A histidine on one helix of the target, a gamma-glutamylcyclotransferase family protein from Alphaproteobacteria, lies against several nonpolar side chains of an 89-residue minibinder. Nearby, the binder's tail reaches a group of target tyrosines. All structures and binding outcomes described here are computer predictions, not measurements.

Target sequence: MLPDGWVWYFAYGSNMNPARLFEQRLGGAGVGHGPRIAGRLMDWALCFNVIASSTPGGGYANITRQAGASTPGTLNAMPPEGLGVLDHYEGVASGHYQREAVMVAAASGPVPAMTYIACRHLAEGLRPTEDYRAHLLAGADLLPAAHLDWLRALPCLSPG

Starting binder: GKMRRLLEVESDDELRRFLEEEGISEDRLALLVLVLLTIARYGFSEGQKRRARDALRRIRDVAFGGDPEAFEAYLAAAREEWEKQPIVP

The two are predicted to dock like this:
């Protein structure tokens, strides 16, 4: 049960790392947070098709609608101003990512949540860097073992 | 937290005290202002959007002498500096 006005935010990318999300991003703007729990978004597939402008061949996490697929991630409770912070870091004003309202499966049942998707600056054949993947692996306390195995096996670009 | 307090400020004197108590530097102020701009445009409710607009107006009054050209120049510079950073989602 969330306080009035609070929202669930579903992270499937670097914000699964709680130090990044809670300390660096929300905390940097003076925004608190609530519980962090496991979630799974049904009928969306995880990919790395968002062009990393400063890293040739580099890709950032995204999700696309795909019947039968699912994307594990974390649900993060936050006050509504937390989405203002995330809009800033996700580049909403410049059109990099946009908010998407979703229903996420959690242990307690389906949970309405907000997430972010990219519809621009997309390409095939991109790979995350090892450093970027490390943020996703920092979700290990809440991610299924099969998802962690899949993340560890991803072809990645070398640091730097 | 601090953003909630900022959104709930009801006077210029209250804002001035908040900025002094929190020790908000010019660089940190830029982050807060950019976040307030996103709330003003994309907030969940008209009430939240209004509170963000009011907070921005009070920052202009308290920190920029109420000068709209100085404040708009500050916003443009803050946005330009932010846009030099790669978006890392």
């Amino acid at each position: 049960m969330l306080p009035d006005g609070w929202v669930w935010y579903f992270a499937y990318g670097s914000n699964m790392n709680p130090a990044r999300l809670f300390e660096q991003r929300l905390g940097g703007a003076g925004v608190g947070h609530g519980p962090r729990i496991a979630g799974r978004l049904m009928d969306w597939a995880l990919c790395f098709n968002v062009i990393a402008s400063s890293t040739p061949g580099g890709g950032y996490a995204n999700i696309t609608r795909q019947a039968g697929a699912s994307t594990p991630g974390t649900l993060n409770a936050m006050p509504p101003e937390g989405l203002g912070v995330l809009d800033h870091y996700e580049g909403v004003a410049s059109g990099h990512y946009q908010r998407e309202a979703v229903m996420v499966a959690a242990a307690s049942g389906p949970v309405p949540a907000m997430t972010y998707i990219a519809c621009r600056h997309l390409a095939e054949g991109l790979r995350p860097t090892e450093d970027y993947r490390a943020h996703l692996l920092a979700g290990a306390d809440l991610l299924p073992a099969a998802h962690l195995d899949w993340l560890r096996a991803l072809p990645c670009l070398s640091p730097g | 937290g601090k953003m909630r307090r900022l959104l709930e400020v009801e006077s210029d004197d209250e804002l001035r005290r908040f900025l002094e108590e929190e020790g908000i530097s010019e660089d940190r102020l830029a982050l807060l202002v950019l976040v307030l701009l996103t709330i003003a445009r994309y907030g969940f409710s008209e009430g939240q959007k209004r509170r963000a607009r009011d907070a921005l107006r009070r920052i202009r009054d308290v920190a920029f002498g109420g000068d709209p050209e100085a404040f708009e120049a500050y916003l443009a510079a803050a946005r330009e500096e932010w846009e030099k950073q790669p978006i890392v989602p």

Each mutant is built on, and compared with, the best design so far, called the baseline.

## Met3Asn

Met3Asn scores far below the baseline. In the binder's first helix, Met3 packs against target Val31 and Glu81 and forms a backbone hydrogen bond with Gly30. The mutant has no reliable predicted placement, perhaps because short, polar asparagine cannot replace methionine's long nonpolar surface.

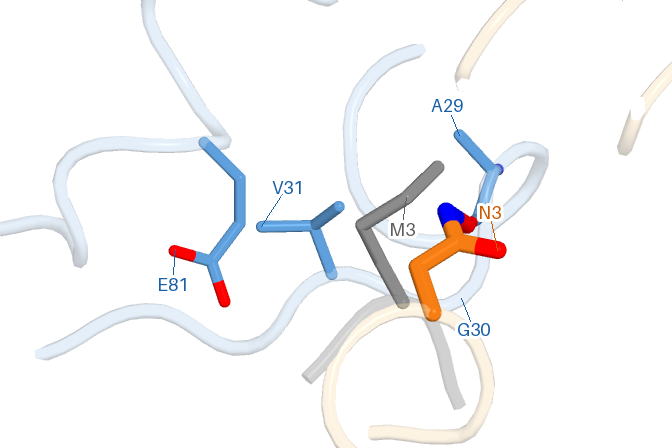
Met3Asn near target Gly30, Val31 and Glu81, with the old side chain gray, the new one orange and target residues blue. Only one of the repeated predictions is pictured each time, with dashes for its possible hydrogen bonds; the text counts only contacts that most of the models share.

## Trp82Ile

With Trp82Ile, the design scores below the baseline. Trp82, in the binder's fifth helix, rests against target His88 and Tyr89. Isoleucine leaves the binding arrangement uncertain, which suggests that these rings prefer a broad, flat partner to a small branched one.

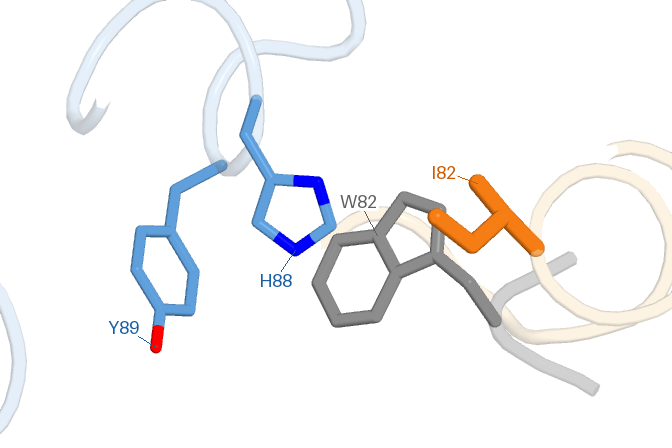
Trp82Ile beside target His88 and Tyr89.

## Pro89Ala

The Pro89Ala mutant scores below the baseline. The binder's terminal proline packs against target Tyr60 and Tyr97 while its backbone hydrogen-bonds to Ser14 and Tyr132. No dependable complex emerges with alanine, which probably gives up the ring's packing and offers nothing in exchange.

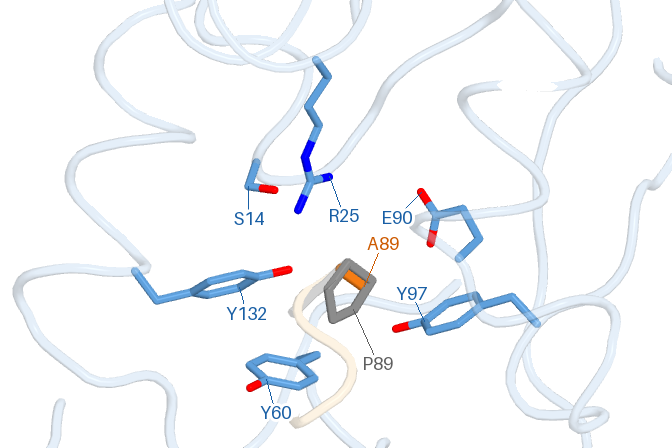
Pro89Ala among target Ser14, Tyr60, Tyr97 and Tyr132.

## Leu31Tyr

Leu31Tyr scores well below the baseline, by a large margin. From the binder's third helix, Leu31 contacts target Ala29 and His88. The mutant cannot be placed with confidence, and a likely reason is that a rigid aromatic ring fits this space poorly.

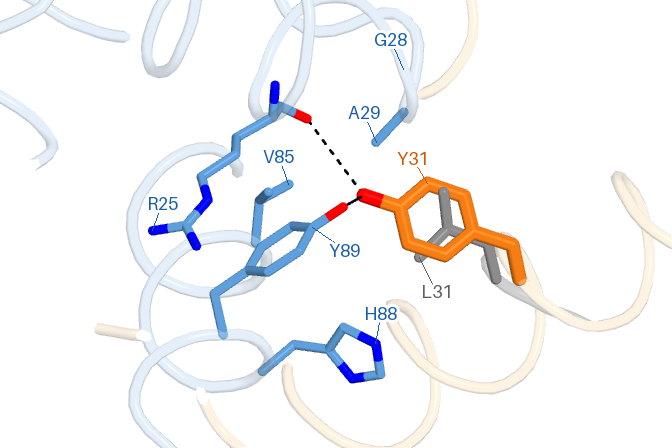
Leu31Tyr near target Ala29 and His88.

## Phe44Leu

Phe44Leu scores far above the baseline and is carried forward. In this binder loop, phenylalanine touches target Val7, Pro80 and Leu83, whereas leucine touches only Pro80 and Leu83. The contacts alone do not explain the gain, though the smaller, more flexible side chain may settle more easily against this nonpolar patch.

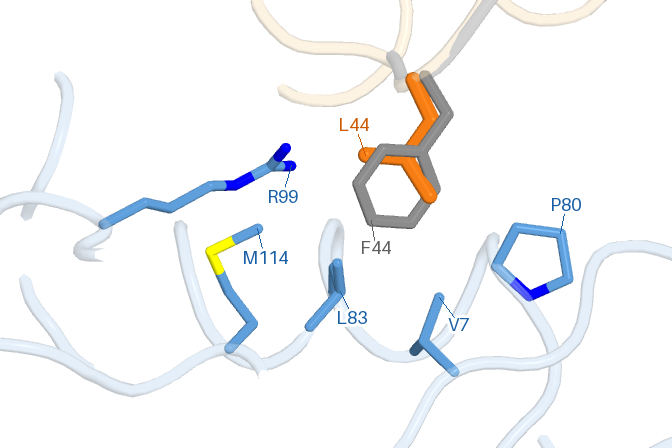
Phe44Leu with target Val7, Pro80 and Leu83.

## Val35His

Introducing Val35His gives a mutant that scores far below the baseline. Val35, in the binder's third helix, lies against target Gly84, Val85 and His88. Histidine yields no trustworthy arrangement. Glycine lets helices approach closely, so a polar ring may be hard to bury here.

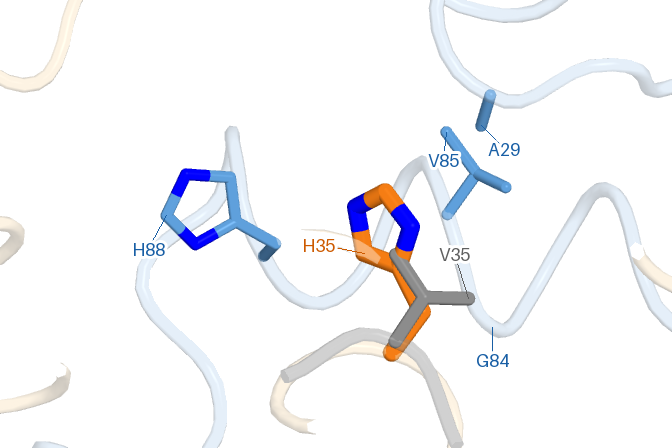
Val35His facing target Gly84, Val85 and His88.

## Lys2Pro

Lys2Pro scores above the baseline and is retained. At the start of the binder's first helix, lysine's backbone hydrogen bond to target Gly30 gives way to proline packing against that residue. Far along the binder, Val88 gains contact with target Tyr132. Proline often suits the beginning of a helix, and its rigidity may steady this end.

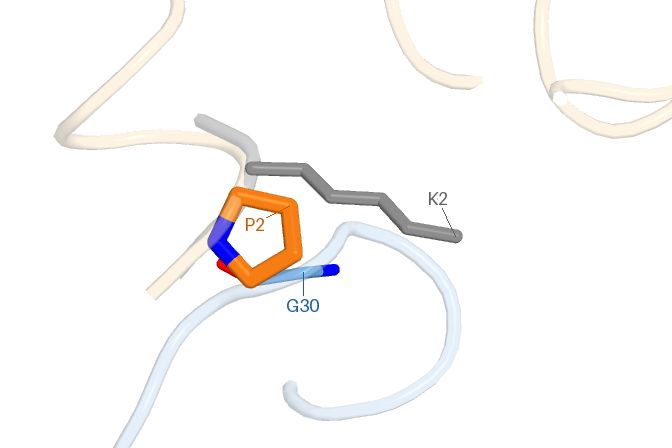
Lys2Pro next to target Gly30.

## Leu7Val

The shorter side chain of Leu7Val scores far below the baseline. Leu7, in the binder's first helix, packs against target Glu81, whose side chain has a nonpolar stem beneath its charge. The mutant's position on the target is unresolved. Valine may lack the reach, and it is also a poorer helix former.

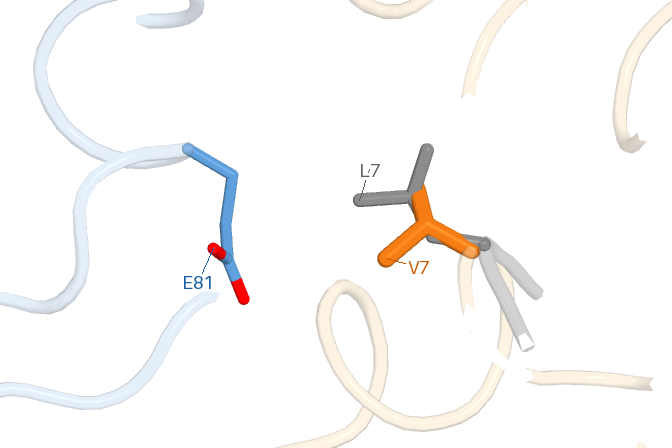
Leu7Val opposite target Glu81.

## Pro89Ser

Pro89Ser scores above the baseline and takes its place. Serine loses proline's packing on target Tyr60, but keeps contact with Tyr97 and backbone hydrogen bonds to Ser14 and Tyr132, and adds a hydrogen bond to Glu90. Binder Ile87 gains contact with target Tyr97, while binder Val88 loses a backbone hydrogen bond to target Arg20. Since alanine scores below proline, the benefit probably comes from the hydroxyl group more than from removing the ring.

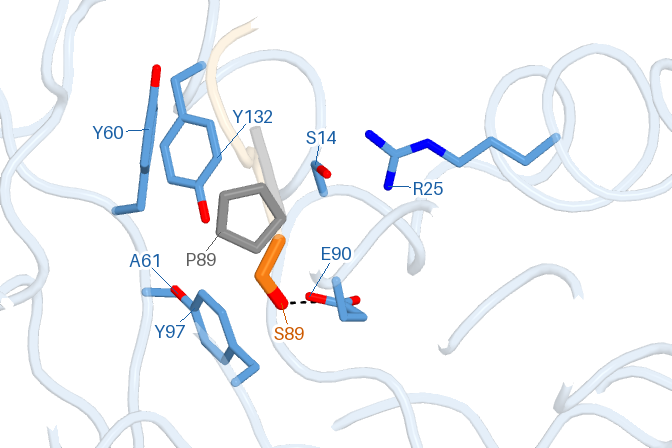
Pro89Ser among target Ser14, Tyr60, Glu90, Tyr97 and Tyr132.

## Leu7Gln

Leu7Gln scores far below the baseline. Binder Leu7 normally leans on target Glu81, and glutamine, like valine, gives no credible complex. Glutamine is long enough to reach, so the position seems to need length and nonpolar character together.

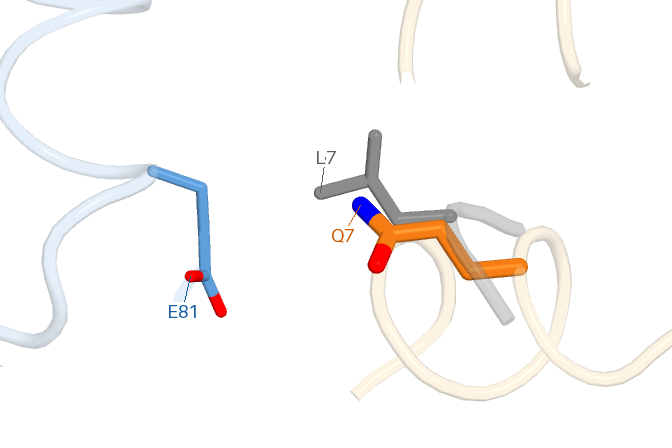
Leu7Gln near target Glu81, with the mutant overlaid on the earlier design's pose.

## Ser89Asn

With Ser89Asn, the binder scores above the baseline, and the mutation is kept. Asparagine preserves serine's backbone links to target Ser14 and Tyr132 and its packing on Tyr97. The hydrogen bond to Glu90 becomes a packing contact, while new hydrogen bonds reach target Tyr12, against which it also packs, and the backbone of Ala61. An amide both donates and accepts hydrogen bonds, and this one plausibly reaches partners that serine cannot.

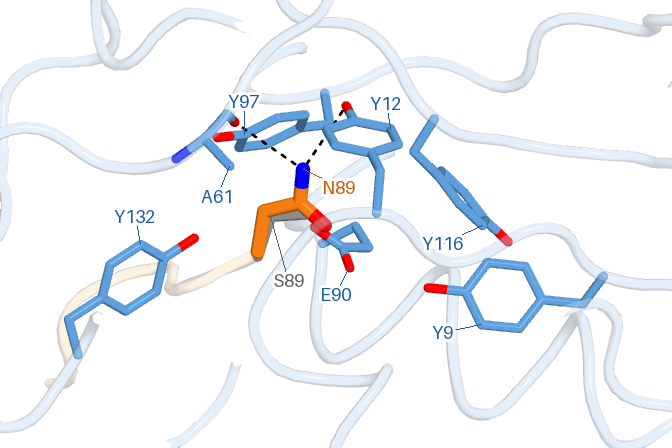
Ser89Asn among target Tyr12, Ala61, Glu90, Tyr97 and Tyr132.

## Val35Ile

Val35Ile scores about level with the baseline, so valine stays. Both binder side chains pack against target Gly84, Val85 and His88. There is apparently room for an extra carbon in a branched, nonpolar residue, but no reward for it.

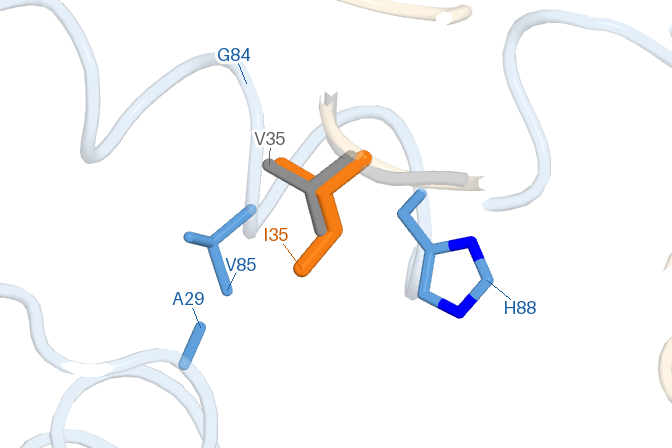
Val35Ile facing target Gly84, Val85 and His88.

## Trp82Phe

The Trp82Phe mutant scores much the same as the baseline and is not adopted. Phenylalanine keeps tryptophan's contacts with target His88 and Tyr89. Set beside the isoleucine result, this suggests that an aromatic face matters, while the second ring is dispensable.

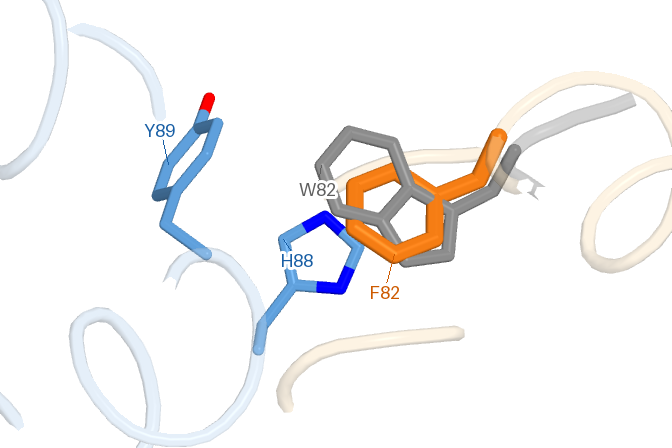
Trp82Phe beside target His88 and Tyr89.

## Arg4Lys

Arg4Lys scores roughly even with the baseline, which is left unchanged. Arg4, in the binder's first helix, packs against target Glu81 and forms a salt bridge with it, whereas lysine only grazes it. The bridge therefore seems to add little, although both residues supply a positive charge nearby.

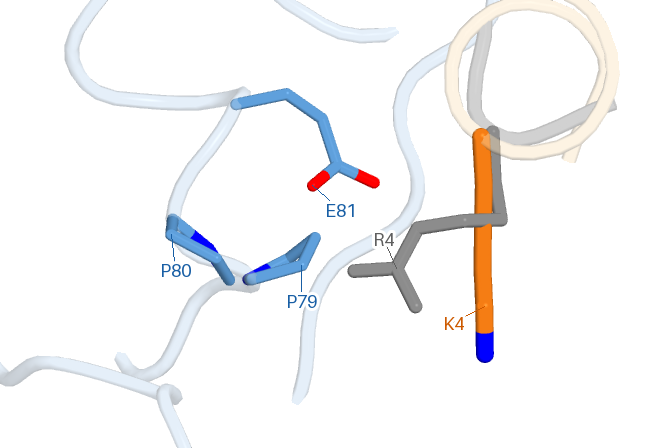
Arg4Lys near target Pro80 and Glu81.

## Pro86Tyr

Pro86Tyr scores far below the baseline. In the binder's tail, Pro86 makes only slight contact with target Ser53, Ser54 and Tyr60, and tyrosine merely brushes Ser53. Such small changes hardly account for the drop. Proline may instead serve by restricting the backbone and directing the following residues toward the target.

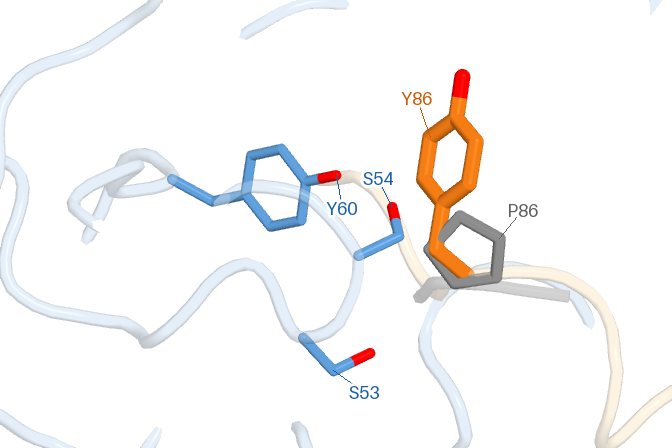
Pro86Tyr near target Ser53, Ser54 and Tyr60.

## Leu31Phe

Leu31Phe scores below the baseline. Phenylalanine keeps leucine's contacts with target Gly28, Ala29 and His88 and adds Tyr89, but the backbone hydrogen bond of binder Met3 shifts from target Gly30 to Ala29. The ring may displace the binder slightly. That would agree with the larger loss for tyrosine, which also has a hydroxyl to accommodate.

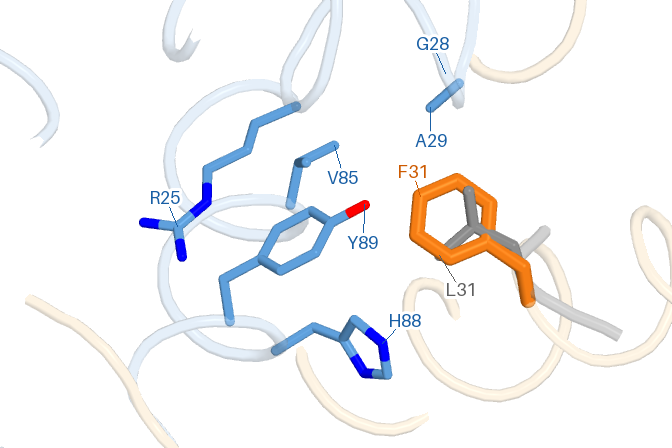
Leu31Phe among target Gly28, Ala29, His88 and Tyr89.

## Pro86Arg

The Pro86Arg mutant scores below the baseline. In place of proline's glancing contacts, arginine hydrogen-bonds to target Ser94 and His96 and packs on the latter. The binder's tail rearranges: Ile87 gains a backbone hydrogen bond to target Arg25, Asn89 gains one to Glu90, and Val88 meets Tyr97. However, binder Ile87 loses its packing on target Glu90, Gly91 and His96. As with tyrosine, giving up proline's constraint may be the cost, and the new bonds do not repay it.

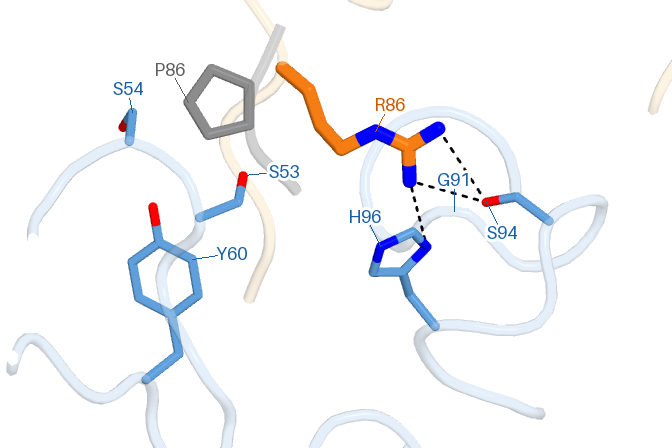
Pro86Arg near target Ser53, Tyr60, Ser94 and His96.

## The resulting design

The best design carries Lys2Pro + Phe44Leu + Pro89Asn, the last reached by way of serine. It scores far above the starting binder, and its interface is predicted with confidence.

Final binder: GPMRRLLEVESDDELRRFLEEEGISEDRLALLVLVLLTIARYGLSEGQKRRARDALRRIRDVAFGGDPEAFEAYLAAAREEWEKQPIVN

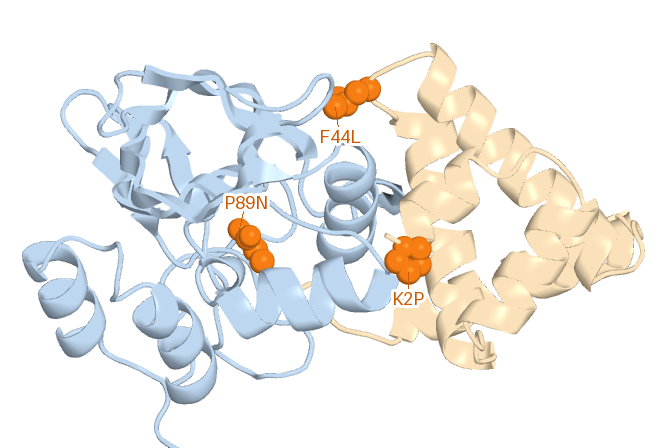
The final complex, with the target pale blue, the binder pale orange and the side chains that differ from the start as orange spheres.

The predictions favor closely fitted nonpolar side chains along the target helix running from Pro80 to Tyr89. On the binder, this means methionine at 3 and leucine at 7 against target Glu81, leucine at 44 against Pro80 and Leu83, and leucine at 31 with valine or isoleucine at 35 around His88. Binder position 82 suits either tryptophan or phenylalanine, facing target His88 and Tyr89.

At the binder's ends, the predictions favor proline at 2 and 86, and accept arginine or lysine at 4. Binder position 89 does best with a small polar residue, especially asparagine, which can hydrogen-bond among target Tyr12, Ser14, Ala61 and Tyr132.

The changes to avoid, on this computed evidence, are the polar substitutions tried at binder positions 3, 7 and 35, aromatic rings at 31 and 44, and bulky replacements for Pro86. Trimming to valine at 7, isoleucine at 82 or alanine at 89 is also disfavored. Added contacts appear to help only when the surrounding fit is preserved.